Engineer: What is the target?

Analyst: A GIY-YIG domain-containing protein from Thermotogae, possibly just one domain of it. The site spans an exposed strand, the C-terminal helix and residues near the N-terminus. All structures and binding effects here are computed, not measured.

Engineer: The target sequence is: MAGLLSYNIYIMDYNKGDYIVLLFLREAAEVSSSKKKWHLESGYYLYVGSAMNSLTERVKRHLLEEKKKHWHIDFLREKAEVLAVLLLPAKTSNEEELSNLISNYCIAVPGFGASDCKTDSNLYRVGFGCIEKVFSSIVGKWRD

The starting minibinder, our first baseline, is: MTNQEAARKILKAMAEVRPGKAITFYDDNGVEIEVRGHQYKAKNARGRPITVREFIVTFTDPAGKSRHPVVEIHTLDN

Predicted starting complex, target first:
Amino acid sequence: MAGLLSYNIYIMDYNKGDYIVLLFLREAAEVSSSKKKWHLESGYYLYVGSAMNSLTERVKRHLLEEKKKHWHIDFLREKAEVLAVLLLPAKTSNEEELSNLISNYCIAVPGFGASDCKTDSNLYRVGFGCIEKVFSSIVGKWRD
Amino acid sequence: MTNQEAARKILKAMAEVRPGKAITFYDDNGVEIEVRGHQYKAKNARGRPITVREFIVTFTDPAGKSRHPVVEIHTLDN
């Protein structure tokens, strides 16, 4: 994966932090793990995650690789198309803060991915104009 | 410059930057915003050929004394 590894290491202090995945579900679908089921309507979704061992390898896994299913998103991506990912390198996880930020504009899918997290969900259904508002808020935090 | 204005300029730069090149602009406080583009071929999880566009957004204070965290955006042309 030359593109994910072409990043100048001198600019990135650490290969860990949070990420946001944009997915498109063409048709309404039932997404099931071994323990839970979700009925998801067609449309766009944002998934928030973190990787404290290797951010670039975690993102590569979610976007480009077929692997044994481990996270709830693994079951979702069997039915949805991954369109984009945003990487937010950081020394510690800001997953709860990012989920709260997204929840201001998008509708949570209850119980998705959040078994160890204090938020209600890691997956959000995108409404009209929500992506720009989320991105604007992130830009504000990072250029601050 | 508002956060919305900055975000829109970044998105515009992402649409315009050529692979291997960068577009640079400044906010009202003199913070440098650089959008650098890269592109590579890959296969998605279903084995289909795709193009991945990678954008590295860097924020630099006016004195150059500190660099804000890098934001990376990857888009997949399925």
């Amino acid at each position: 994966m030359a593109g994910l590894l072409s990043y100048n290491i001198y600019i990135m202090d650490y290969n860990k932090g949070d990420y946001i995945v944009l997915l498109f579900l063409r048709e309404a679908a039932e997404v099931s793990s071994s323990k839970k089921k979700w009925h998801l309507e067609s449309g766009y979704y944002l998934y928030v995650g973190s990787a404290m061992n290797s951010l670039t390898e975690r993102v590569k896994r979610h976007l480009l690789e077929e692997k044994k299913k481990h996270w709830h998103i693994d079951f979702l991506r069997e039915k949805a198309e991954v369109l984009a990912v945003l990487l937010l390198p950081a020394k510690t996880s800001n997953e709860e803060e990012l989920s709260n930020l997204i929840s201001n504009y998008c509708i949570a899918v209850p119980g998705f991915g959040a078994s160890d997290c204090k938020t209600d969900s890691n997956l959000y259904r995108v409404g009209f104009g929500c992506i720009e508002k989320v991105f604007s808020s992130i830009v504000g935090k990072w250029r601050d | 410059m508002t956060n919305q204005e900055a975000a829109r300029k970044i998105l515009k730069a992402m649409a315009e930057v050529r692979p291997g090149k960068a577009i640079t602009f400044y906010d009202d406080n003199g913070v440098e915003i650089e959008v650098r583009g890269h592109q590579y071929k890959a296969k998605n999880a279903r084995g289909r050929p795709i193009t991945v566009r990678e954008f590295i957004v860097t924020f630099t204070d006016p004195a150059g004394k500190s660099r804000h965290p890098v934001v990376e955006i990857h888009t997949l042309d399925n």

Would ordering T2V with L11N give me a better binder?

Analyst: No, a far worse one is predicted, with no reliable pose. In the baseline, binder Thr2 hydrogen-bonds to target Arg143 through its backbone, and binder Leu11 rests against target Phe135. Polar asparagine probably suits that aromatic neighbour poorly, though either substitution could be responsible.

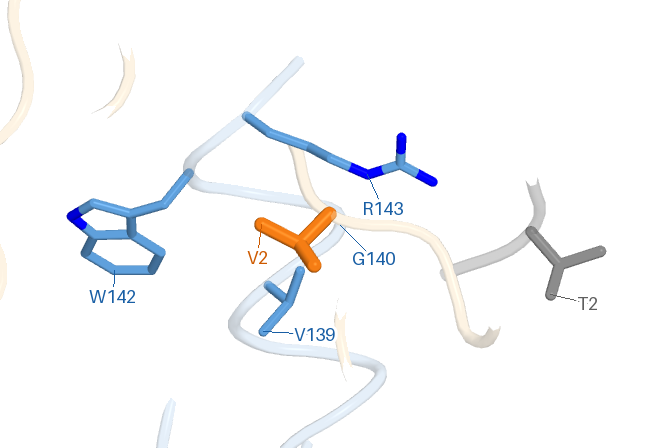
T2V laid onto the baseline pose near target Trp142 and Arg143, with the old side chain gray, the new one orange and target residues blue. These views use one predicted model apiece and draw its polar contacts as dashes; the text counts only contacts that most of the models share.

Engineer: Should Q4M with I10F be avoided?

Analyst: Yes, predicted binding drops sharply, and placement becomes uncertain. In the binder's first helix, Gln4 only grazes the target, whereas Ile10 fits against target Phe135 and Val139. A phenyl ring may be too bulky there.

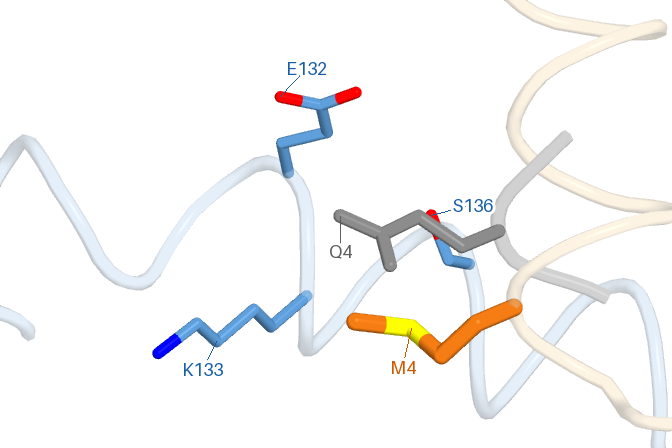
Q4M beside target Glu132, Lys133 and Ser136.

Engineer: Is N44D with F59N beneficial, detrimental or neutral?

Analyst: Detrimental, in the prediction. Binder position 44 stays marginal, but strand residue Phe59 lies against target Trp142 and Arg143, and asparagine merely brushes the arginine. Losing that broad aromatic face is the likelier cause.

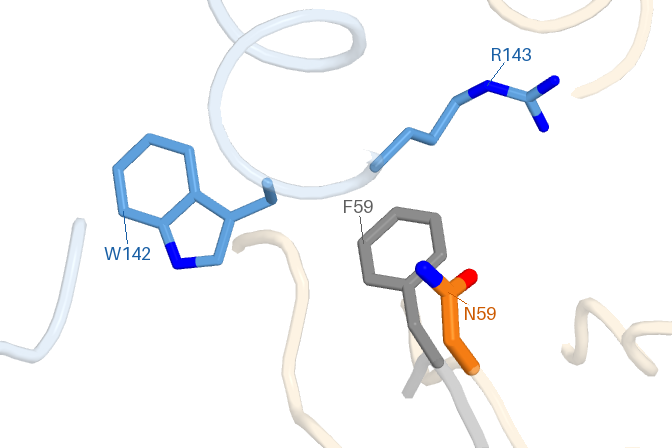
F59N beside target Trp142 and Arg143.

Engineer: Does I10Q with E54R improve on the baseline?

Analyst: No, it's a large predicted step backward, without a dependable pose. Binder Ile10's hydrophobic contact turns polar, and binder Glu54, which hydrogen-bonds to target Ser6, reverses charge. Either could hurt.

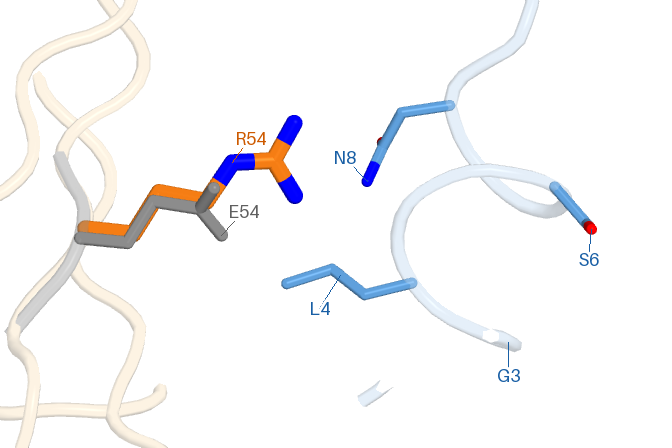
E54R near target Leu4, Ser6 and Asn8.

Engineer: How does A7L affect the bound state?

Analyst: The modelled bound state is strongly destabilised, with no convincing arrangement. Binder Ala7 nestles against target Phe135, Ser136 and Val139. Presumably leucine cannot fit between the two helices.

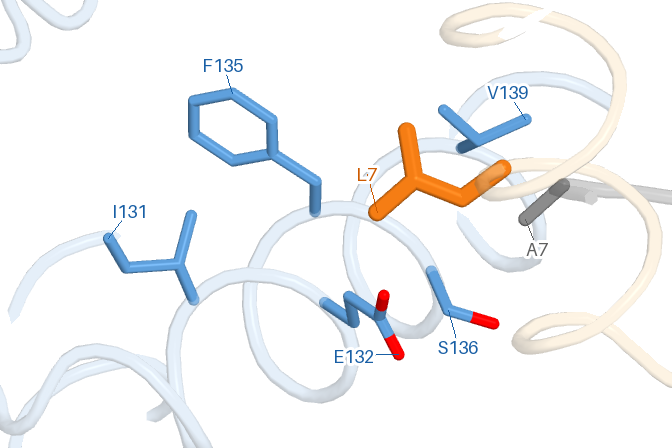
A7L among target Phe135, Ser136 and Val139.

Engineer: Up, down or flat for A7L with V31Y?

Analyst: Predicted binding is far down, again without a trustworthy pose. Binder Val31 has no lasting target contact here, and tyrosine offers no rescue from A7L, which suffices for such a drop.

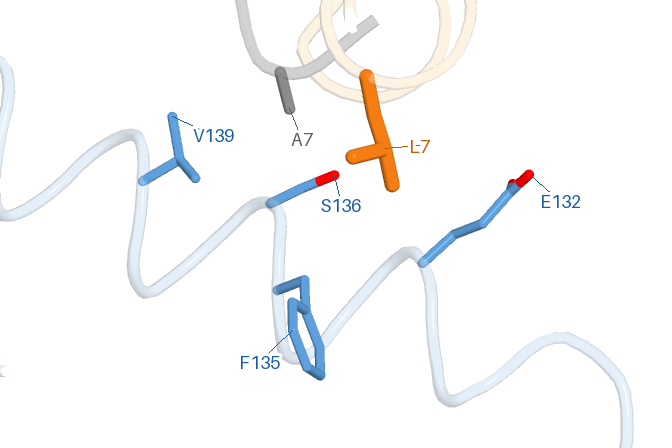
A7L facing target Glu132, Phe135, Ser136 and Val139.

Engineer: Would ordering E72L get me a better binder?

Analyst: Yes, a better one is predicted, and it becomes the baseline. Binder Glu72 touches target Tyr7 and Leu87 and pairs with Leu87's backbone. Leu72 instead meets target Leu86, while binder Val71 takes over the pairing. The binder's strand seems to slip by one residue, putting leucine on a greasy surface ill-suited to a charge.

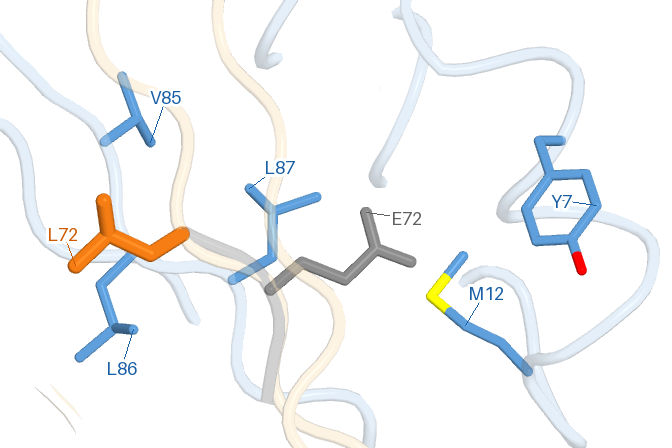
E72L near target Tyr7, Leu86 and Leu87.

Engineer: Should A6G be avoided?

Analyst: Yes, computed binding drops. Binder Ala6 leans on target Arg143, which glycine hardly reaches, and binder Ala7 loses target Phe135. Removing the methyl probably costs both packing and helix stability.

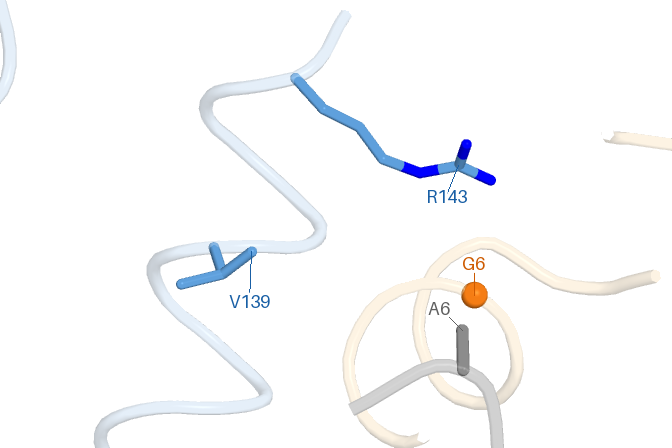
A6G beside target Val139 and Arg143.

Engineer: Which label fits Q4E?

Analyst: Neutral, by prediction, so the baseline stays. Binder Gln4 skims target Glu132 and Ser136. Glutamate settles against Ser136, but binder Ala7 loses target Val139, suggesting little net change.

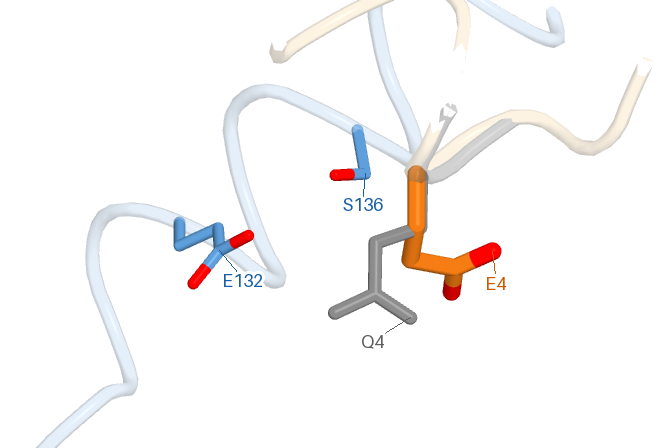
Q4E beside target Glu132 and Ser136.

Engineer: Is A6L with V71I an improvement?

Analyst: Yes, a predicted improvement, and both substitutions join the baseline. Binder Leu6 keeps target Arg143 and adds Val139. Binder Ile71 retains the pairing with target Leu87 and trades contact with target Asn8 for Leu4 and Ile11. Both plausibly bury more hydrophobic surface, but their shares cannot be separated.

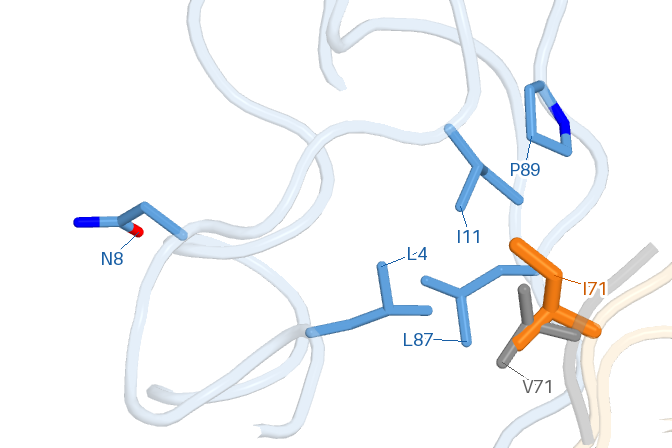
V71I among target Leu4, Asn8, Ile11 and Leu87.

Engineer: What does N3D with I71V do to the bound state?

Analyst: It is destabilised in the prediction. Binder Asp3 turns asparagine's hydrogen bond with target Arg143 into a salt bridge, while binder Val71 loses target Leu4 and Ile11. An exposed charge pair may not repay the lost packing.

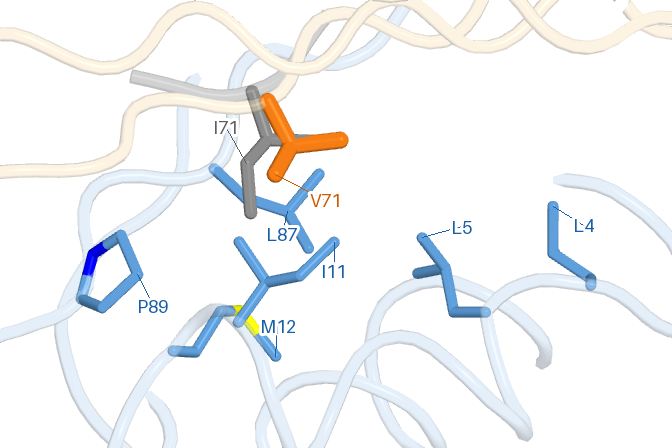
I71V near target Leu4, Ile11 and Leu87.

Engineer: Up, down or flat for H68I?

Analyst: Down, as modelled. Binder loop residue His68 packs against target Tyr14 and hydrogen-bonds to it. Isoleucine, whose side chain cannot form that bond, touches target Ile11 instead. A polar ring apparently serves better here.

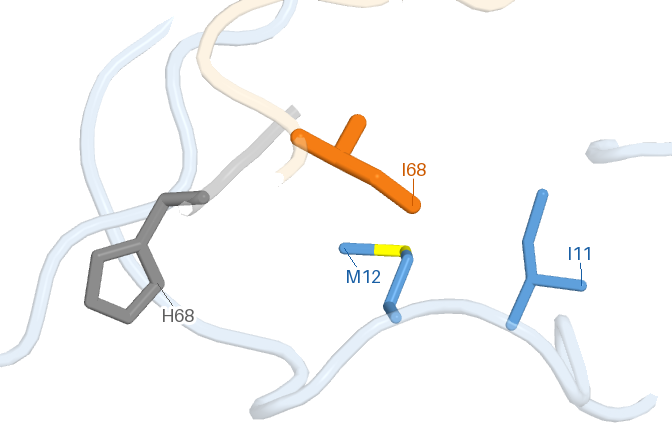
H68I near target Ile11 and Met12, with the old binder laid onto the new pose.

Engineer: Would ordering L6M give me a better binder?

Analyst: No, a worse one is expected. Binder Met6 touches target Val139 and Arg143 just as leucine does, so these contacts don't explain it. Methionine's greater flexibility may be a cost.

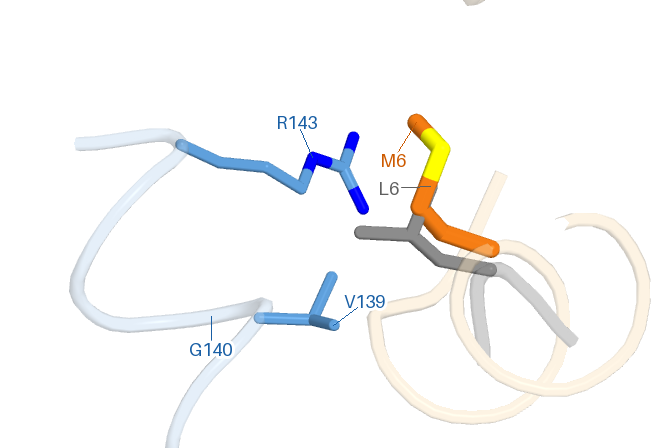
L6M beside target Val139, Gly140 and Arg143.

Engineer: Should M14L with I71V be avoided?

Analyst: Yes, predicted binding falls. Binder position 14 loses its faint touch on target Phe135, and binder Val71 again gives up target Leu4 and Ile11. That recurring loss argues for isoleucine, although I71V never appears alone.

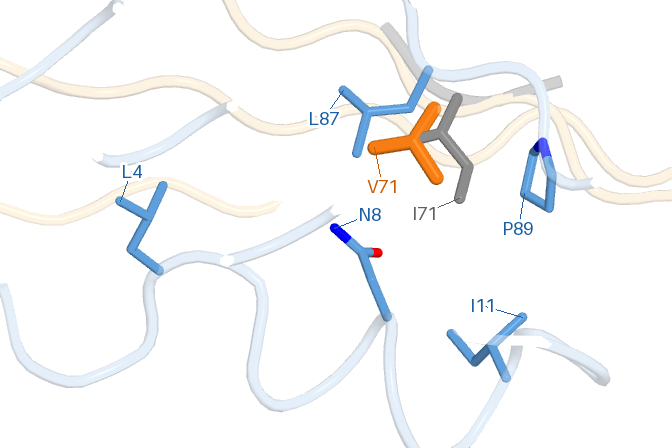
I71V among target Leu4, Asn8, Ile11 and Leu87.

Engineer: How would you label L6F with N44Y?

Analyst: The prediction is detrimental. Binder Phe6 keeps leucine's partners, and binder Tyr44, unlike the marginal asparagine, packs against target Leu63 and Leu64 and pairs with Glu65's backbone. However, binder Asp27 loses its salt bridge to target Arg143, perhaps because the ring at position 6 disturbs that arginine.

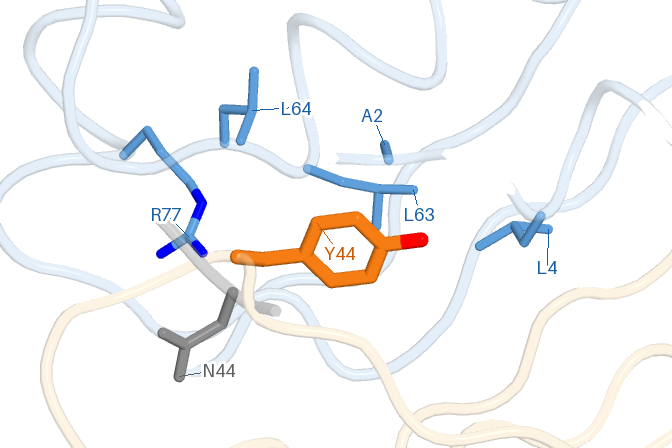
N44Y near target Leu63, Leu64 and Arg77.

Engineer: Does R67F with L72I beat the baseline?

Analyst: No, it's a predicted step backward. Binder Arg67 hydrogen-bonds to the backbone of target Arg143 and Asp144, whereas phenylalanine finds no stable partner. Binder Ile72 keeps target Leu86 and adds Phe135, so the lost polar contacts seem the likelier cause.

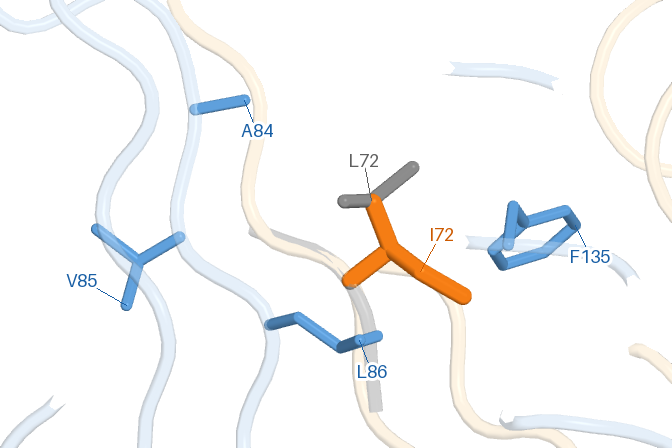
L72I beside target Leu86 and Phe135.

Engineer: Which design is best overall?

Analyst: The one carrying A6L, V71I and E72L, predicted to bind far better than the start, with a confidently modelled interface.

Its sequence is: MTNQELARKILKAMAEVRPGKAITFYDDNGVEIEVRGHQYKAKNARGRPITVREFIVTFTDPAGKSRHPVILIHTLDN

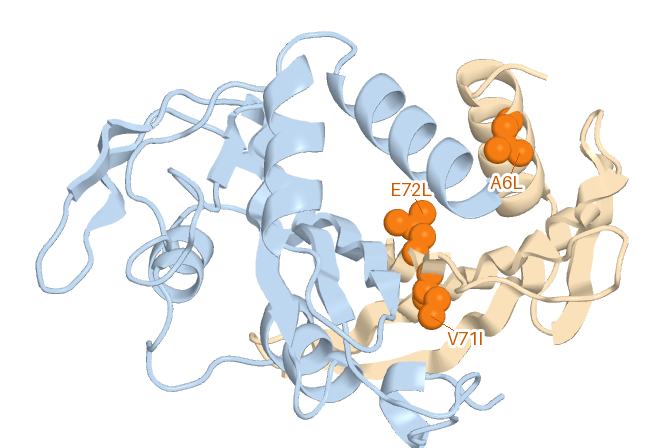
The final complex, with the target pale blue, the binder pale orange and side chains differing from the start as orange spheres.

Engineer: What does this target want from a binder?

Analyst: The predictions favor a hydrophobic strand paired with target Val85 and Leu87, with binder Ile71 and Leu72 covering nonpolar neighbours. Against target Phe135 and Val139, they favor a closely fitted binder helix: small Ala7, flanked by aliphatic Leu6, Ile10 and Leu11. Binder Phe59 supplies an aromatic face for target Trp142 and Arg143, while binder Asp27, Arg67 and His68 provide polar contacts around the edge.

They argue against bulk at binder position 7, glycine or methionine at 6, glutamate at 72 and isoleucine at 68. With less certainty, since those substitutions come in pairs, they also discourage polar residues at 10, 11 or 59, aromatics at 6, 10 or 67, and valine at 71.